# Molecular recognition of an Ap4A HIT family hydrolase by a minibinder

The target was a diadenosine tetraphosphate (Ap4A) HIT family hydrolase from Micromonosporaceae.

Target sequence: MLAKMRSGYAVIGDTQFLPGYCVLLSDIDDAEHLSDLPLEERTQFLTDMALLGEAVFNACNGDDPHFRRINYEILGNTDHYLHAHVFPRYAWEPPEMRSGPVRRYTRDRWTHPEWQLCSDHDGLRKAITRELERLMAVAYALPTSTSALS

Starting binder sequence: MSSADKFEVTIERDDDGRLVVRVTPIRPDATPRDLQRVIRSIYEAVGGTQNMDVILSGPLLSDYLN

All structures and effects on binding described here were computed from predictions of the interface, and none was measured.

## The third strand and both helices

The first mutant combined p.Ile55Phe, in the binder's third strand, with p.Asp63Phe, in its second helix, and predicted affinity was essentially unchanged. Phe55 rested against the target's Arg125, which isoleucine had only grazed. Asp63 had lacked a stable partner, whereas Phe63 lay against the target's Val23, Leu25 and His85 and made a backbone hydrogen bond to Arg103. These added contacts brought no net benefit, and the starting design remained the baseline.

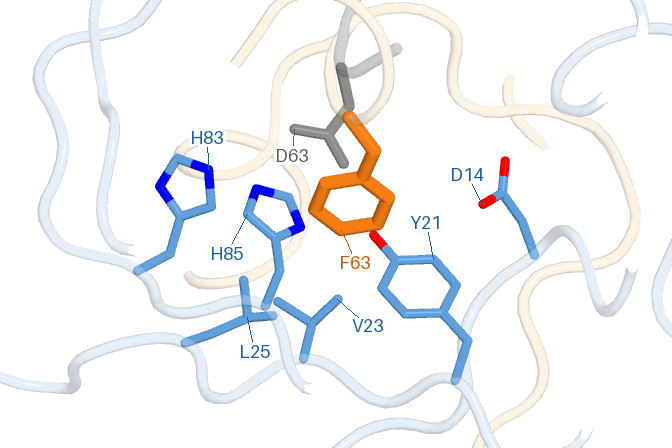
The p.Asp63Phe site near target Val23, Leu25 and His85, with the old side chain gray, the new one orange and target residues blue. In every panel, a dashed line is a polar contact in that particular model; some don't hold up in repeat predictions, and the text doesn't count them.

Pairing p.Arg40Met in the first helix with p.Met52Pro in the third strand lowered predicted affinity. Arg40 had formed salt bridges with the target's Asp27 and Asp29 and a hydrogen bond to the Asp27 backbone; uncharged methionine kept only the packing on target Tyr9. Pro52, meanwhile, gave up the contact with target Met1. Either loss could have been responsible.

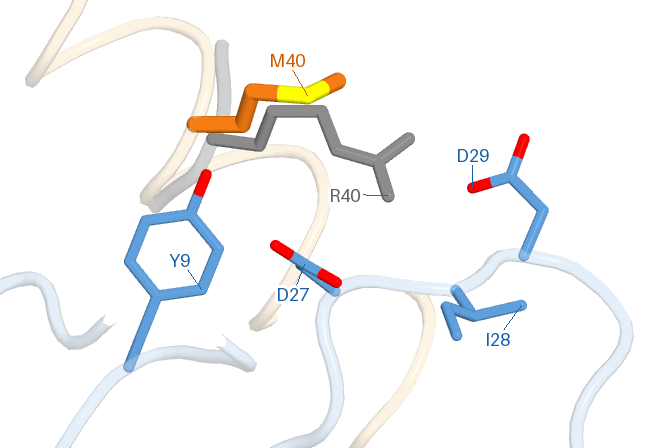
The p.Arg40Met mutation beside target Tyr9, Asp27 and Asp29.

In the first helix, p.Tyr43Phe had no appreciable effect in silico. Both rings packed against the target's Met1, Lys4 and Tyr9, suggesting that the aromatic surface did the work and the hydroxyl was dispensable. The baseline kept its tyrosine.

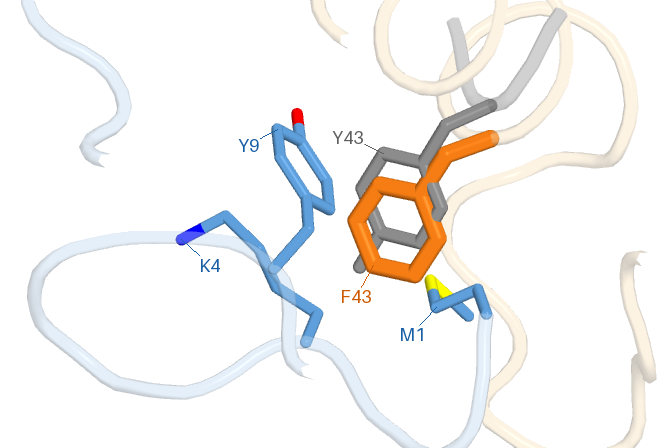
The p.Tyr43Phe mutation with target Met1, Lys4 and Tyr9.

A mutant carrying p.Arg40Phe and, in the second helix, p.Leu60Ile underperformed in silico. Like methionine, phenylalanine preserved the packing on target Tyr9 but could not replace arginine's polar bonds to the acidic loop. Ile60 also lost the backbone hydrogen bond to target Asp14, so the cost could not be assigned to position 40 alone.

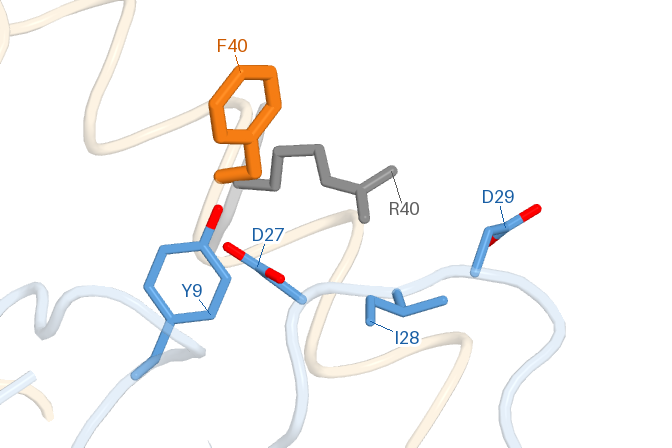
The p.Arg40Phe mutation next to target Tyr9, Asp27 and Asp29.

## The start of the first helix and its partners

With p.Pro32Val in the first helix and p.Leu56Lys in the third strand, predicted affinity stayed about level. Valine retained proline's packing on the target's Asp79 and His83 and added a backbone hydrogen bond to Asp79, plausibly because it has the amide hydrogen that proline lacks. Lys56 added a salt bridge to its contact with target Asp14. However, the binder's Thr31, Arg33 and Leu60 lost hydrogen bonds to those same aspartates, which may have cancelled the gains. Neither mutation was kept.

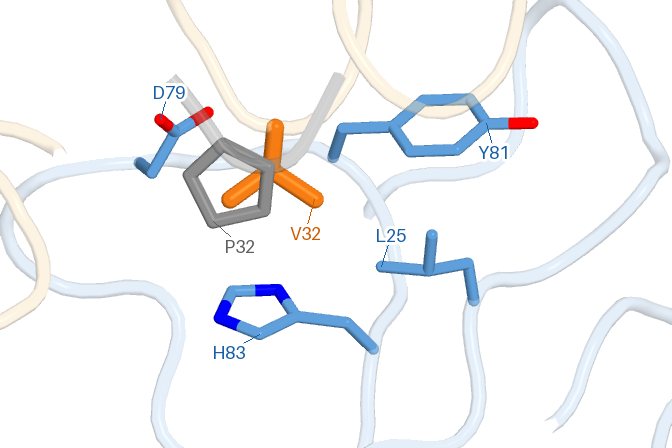
The p.Pro32Val mutation among target Leu25, Asp79, Tyr81 and His83.

The combination of p.Thr31Asn, in the loop before the first helix, and p.Leu35Tyr, within that helix, performed much like the baseline in silico. Asn31 abandoned threonine's hydrogen bond and packing with target Asp79, while Tyr35 touched target Leu25 as leucine had. The binder shifted, and its Ser62 picked up a hydrogen bond to Asp79, perhaps in compensation. The baseline was unchanged.

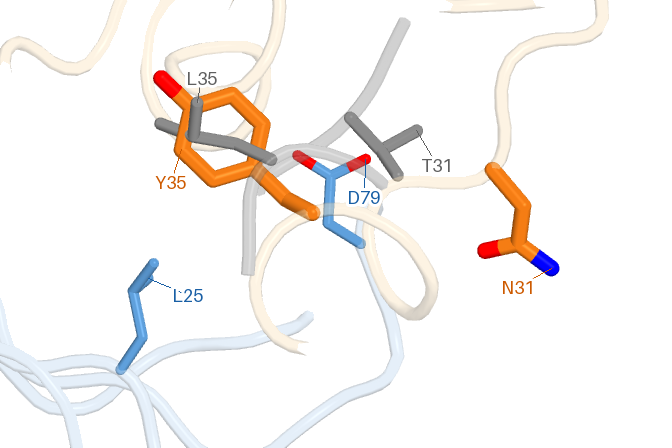
The p.Thr31Asn and p.Leu35Tyr mutations with target Leu25 and Asp79.

Together, p.Arg33Pro and p.Leu60Ser were expected to reduce affinity. Arg33, in the first helix, had formed a salt bridge with the target's Glu32, packed on Tyr81 and bonded through its backbone to Asp79. Proline, with neither a charge nor an amide hydrogen, kept none of this. Ser60 lost the backbone bond to target Asp14, and with both helices deprived of contacts, the binder settled in a different position.

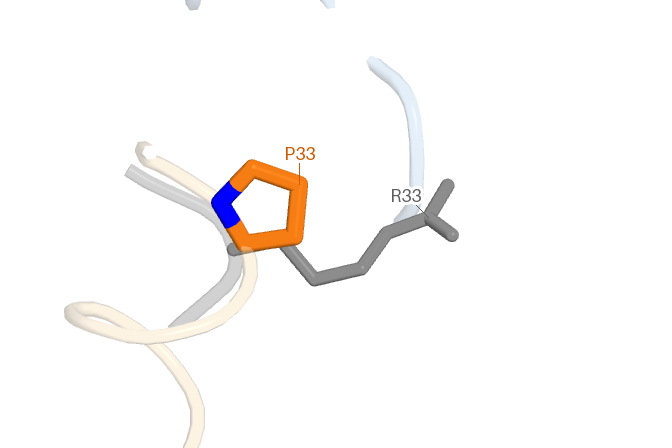
The p.Arg33Pro site, with the old binder overlaid on the new pose and no target residue near enough to draw.

Predicted affinity was also lower for p.Arg33Phe with p.Leu61Ile. Phe33 still packed on the target's Tyr81 but lost the bonds to Glu32 and Asp79. In the second helix, Ile61 reached the target's Tyr21, His85 and Trp110, where leucine had so far made no lasting contact. The missing polar bonds may have outweighed this new packing. The starting design was still the baseline.

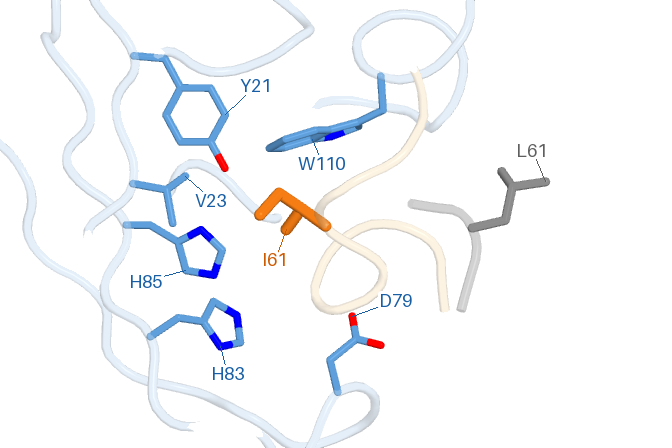
The p.Leu61Ile mutation near target Tyr21, His85 and Trp110, with the old binder overlaid on the new pose.

## Around the target's Leu25 and Asp29

The mutant with p.Gln36Lys in the first helix and p.Pro59Asn in the loop before the second outperformed the baseline in silico. Lys36 kept glutamine's packing on the target's Tyr9, Leu25 and Tyr81 and exchanged a hydrogen bond to Asp27 for a salt bridge with Asp29. Lysine suits such a site, since its methylene groups can cover nonpolar surface while its amine reaches an acid. Asn59, like proline, only brushed the target. The contacts pointed to Lys36, although the mutations were never separated, and both entered the baseline.

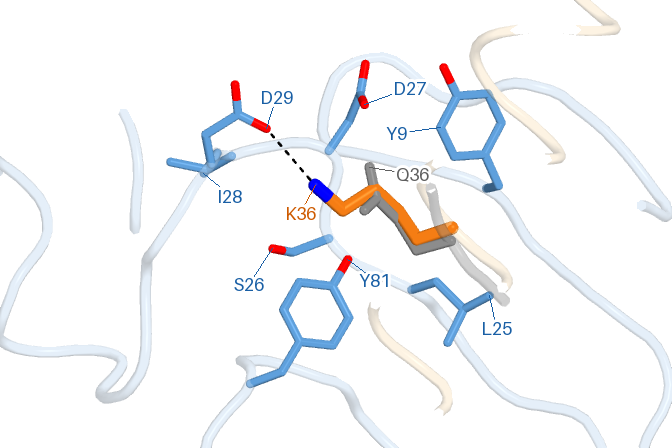
The p.Gln36Lys mutation with target Tyr9, Leu25, Asp27, Asp29 and Tyr81.

On this background, p.Pro32Leu raised predicted affinity. Proline had packed only against the target's Asp79; leucine also reached Leu25, Tyr81 and His83 and made a backbone hydrogen bond to Asp79. Valine had formed that bond without reaching Leu25, so the longer nonpolar side chain probably mattered. Leu32 was carried forward.

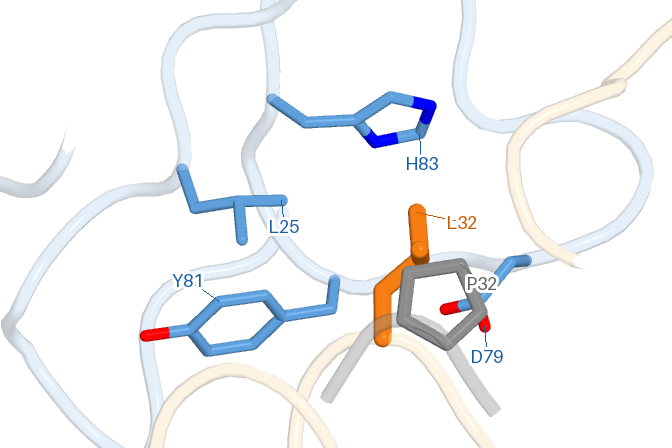
The p.Pro32Leu mutation among target Leu25, Asp79, Tyr81 and His83.

## Nonpolar contacts of the two helices

Predicted affinity was far lower after p.Leu61Lys. In the current baseline, Leu61 of the second helix packed against the target's Gly13, Asp14 and Val23, with backbone hydrogen bonds to Asp14 and Tyr21. Lysine held none of these contacts. Despite the nearby aspartate, the site apparently required a hydrophobic residue, probably because burying a charge there was too costly.

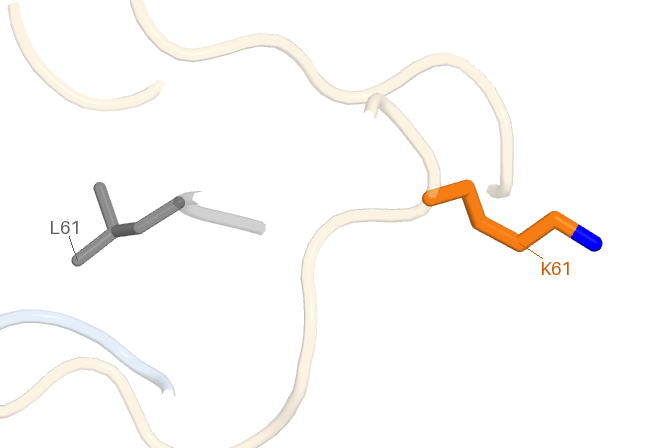
The p.Leu61Lys site, with the old binder overlaid on the new pose and no target residue within drawing range.

In the first helix, p.Ile39Val was expected to reduce affinity. Valine touched the same target residues, Met1 and Tyr9, but with one carbon fewer it may have fitted less snugly. The binder's Leu32 also lost its contact with target Leu25. The baseline retained Ile39.

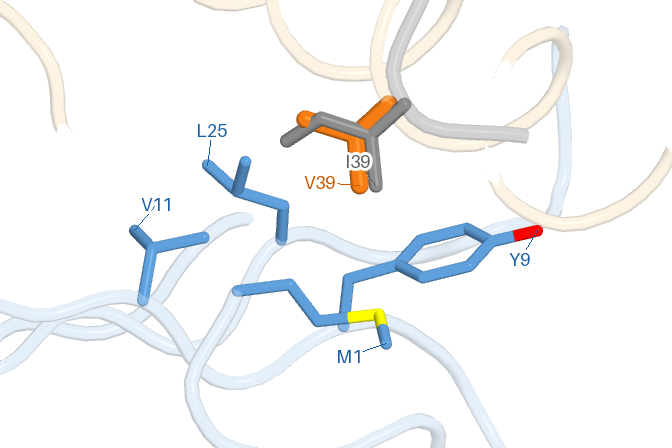
The p.Ile39Val mutation with target Met1, Tyr9, Val11 and Leu25.

## Around the target's Tyr9, Asp14 and Trp110

Introducing p.Arg40His with p.Leu60Val gave higher predicted affinity. His40 surrendered the salt bridges to the target's Asp27 and Asp29, but both packed on Tyr9 and hydrogen-bonded to it, which neither methionine nor phenylalanine had done. Position 40 thus seemed to need a polar interaction rather than a positive charge, perhaps especially now that binder Lys36 could pair with Asp29. Val60 preserved the backbone bond to target Asp14. This mutant became the baseline.

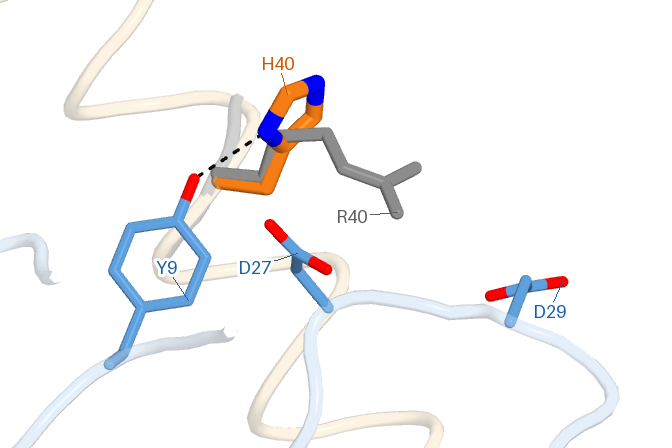
The p.Arg40His mutation beside target Tyr9, Asp27 and Asp29.

A mutant bearing p.Arg33His and, late in the second helix, p.Leu65Val underperformed by a wide margin in silico. His33 kept contact with the target's Asp29 and Tyr81 but lost the salt bridge to Glu32. Leu65 had packed on the target's Arg103, Arg107 and Trp110 and made a backbone hydrogen bond to Arg103; the shorter valine reached only Trp110. Both losses may have contributed.

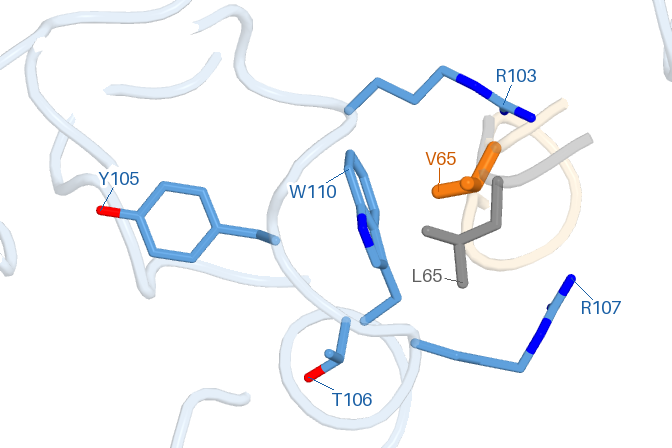
The p.Leu65Val mutation with target Arg103, Arg107 and Trp110.

Combining p.Gln50Trp, in the loop before the third strand, with p.Leu56Tyr, in the strand itself, lowered predicted affinity. Gln50 had packed on the target's Ala3 and Lys4 and hydrogen-bonded to the Lys4 backbone, whereas tryptophan found no stable partner. Tyr56 merely skimmed target Asp14, against which leucine had packed. The bulky rings appeared to fit poorly, and neither was adopted.

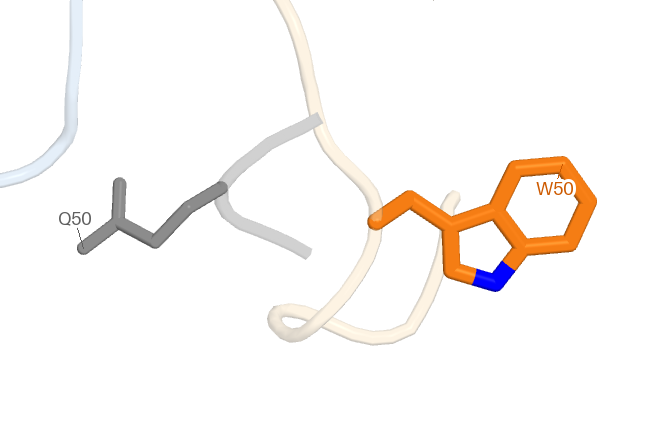
The p.Gln50Trp site, with the old binder overlaid on the new pose and no target residue close enough to show.

The reversion p.Val60Leu was expected to enhance affinity. Both residues made the same backbone hydrogen bond to target Asp14, so direct contacts did not explain the gain. The neighboring binder Leu61 now packed on target Trp110, and leucine's greater helix propensity may have helped seat the second helix. Leu60 rejoined the baseline, which now differed from the earlier p.Pro32Leu mutant only at position 40, identifying His40 as a predicted improvement in its own right.

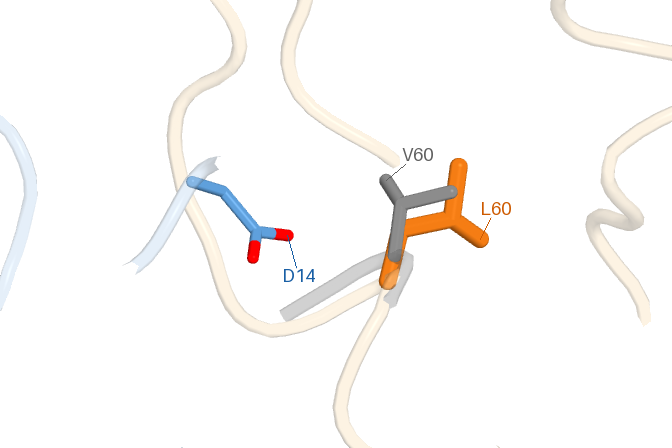
The p.Val60Leu mutation next to target Asp14.

## The helix ends and the C-terminus

With p.Leu32Met, predicted affinity was lower. Methionine kept the packing on the target's Leu25, Asp79 and His83 and the backbone bond to Asp79, and even touched Tyr81, so the local contacts offered no explanation. Its flexibility may have been a liability, and binder Leu61 lost its packing on target Tyr21 and Trp110. Leu32 stayed.

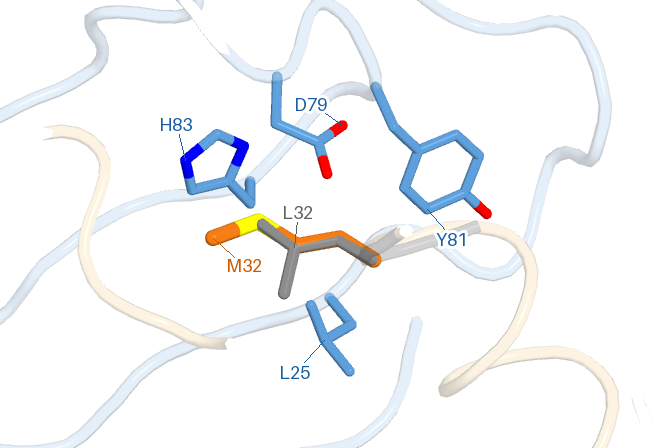
The p.Leu32Met mutation among target Leu25, Asp79, Tyr81 and His83.

The pair p.Arg33Val and p.Leu65Gln underperformed the baseline in silico. Val33 packed on the target's Asp29 and Tyr81 but formed neither the Glu32 salt bridge nor the hydrogen bond to the Asp29 backbone. Polar Gln65, like valine before it, touched Trp110 while losing Arg103 and Arg107 on the target. Neither position was ever mutated alone, so their shares of the loss remained uncertain.

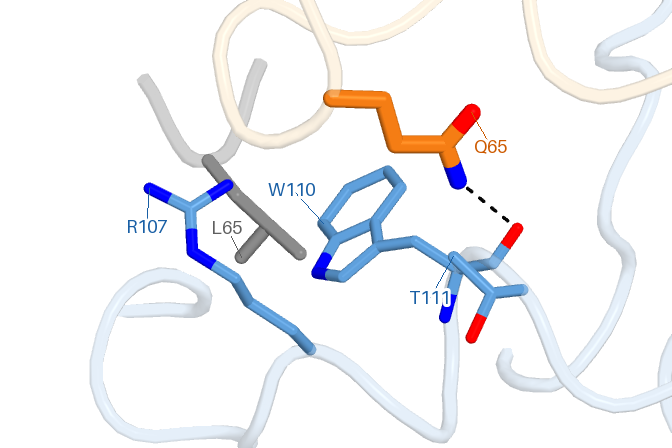
The p.Leu65Gln mutation near target Arg107, Trp110 and Thr111, with the old binder overlaid on the new pose.

At the binder's C-terminus, p.Asn66Asp was expected to reduce affinity. Asn66 had packed on target Thr78 and made a backbone hydrogen bond to it, while aspartate made no lasting contact. Binder Asp63 already lay near target Asp79 in the baseline, and a further negative charge may have been repelled from this region. Asn66 was retained.

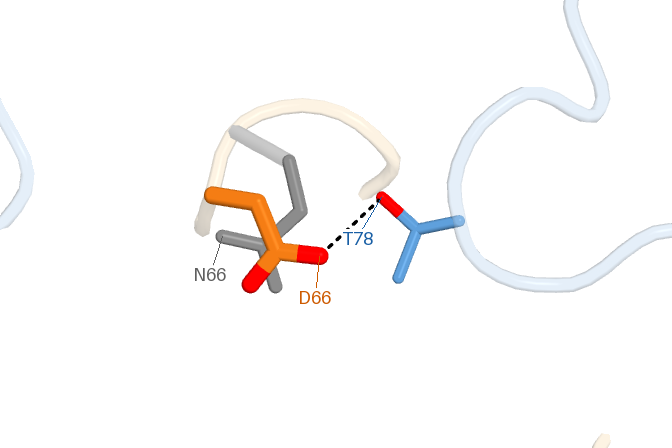
The p.Asn66Asp mutation beside target Thr78.

## The complete interface

The best design carried p.Pro32Leu, p.Gln36Lys, p.Arg40His and p.Pro59Asn. Its predicted affinity was far higher than that of the starting design, and its interface was modelled with confidence.

Final binder sequence: MSSADKFEVTIERDDDGRLVVRVTPIRPDATLRDLKRVIHSIYEAVGGTQNMDVILSGNLLSDYLN

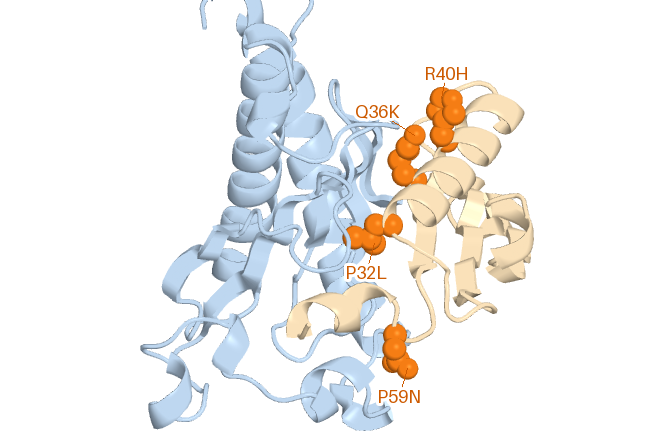
The final complex, with the target pale blue, the binder pale orange and side chains that differ from the start shown as orange spheres.

In the binder's first helix, the predictions favored leucine at position 32 against the target's Leu25, Asp79 and His83, isoleucine at 39 against Met1 and Tyr9, and an aromatic ring at 43. Histidine was preferred at 40, where it bonded to target Tyr9. Mutants pairing Arg33 with target Glu32 and Lys36 with target Asp29 fared best, although these positions were only changed in combination with others.

The binder's Gln50 and third strand held the target's N-terminal residues, with a backbone pairing between binder Val54 and target Met1. In the second helix, the predictions favored leucine at 60, at 61 against the target's Val23 and Trp110, and probably at 65 against Arg103, Arg107 and Trp110. Binder Tyr64, never mutated, packed broadly among the target's Leu75, His85, Phe87 and Trp110, and neutral Asn66 rested on Thr78.

The predictions argued most clearly against lysine at binder position 61, and also against methionine at 32, valine at 39 and aspartate at 66. With less certainty, they disfavored replacing Arg33 or Leu65, purely nonpolar residues at 40, and bulky aromatics at 50 and 56.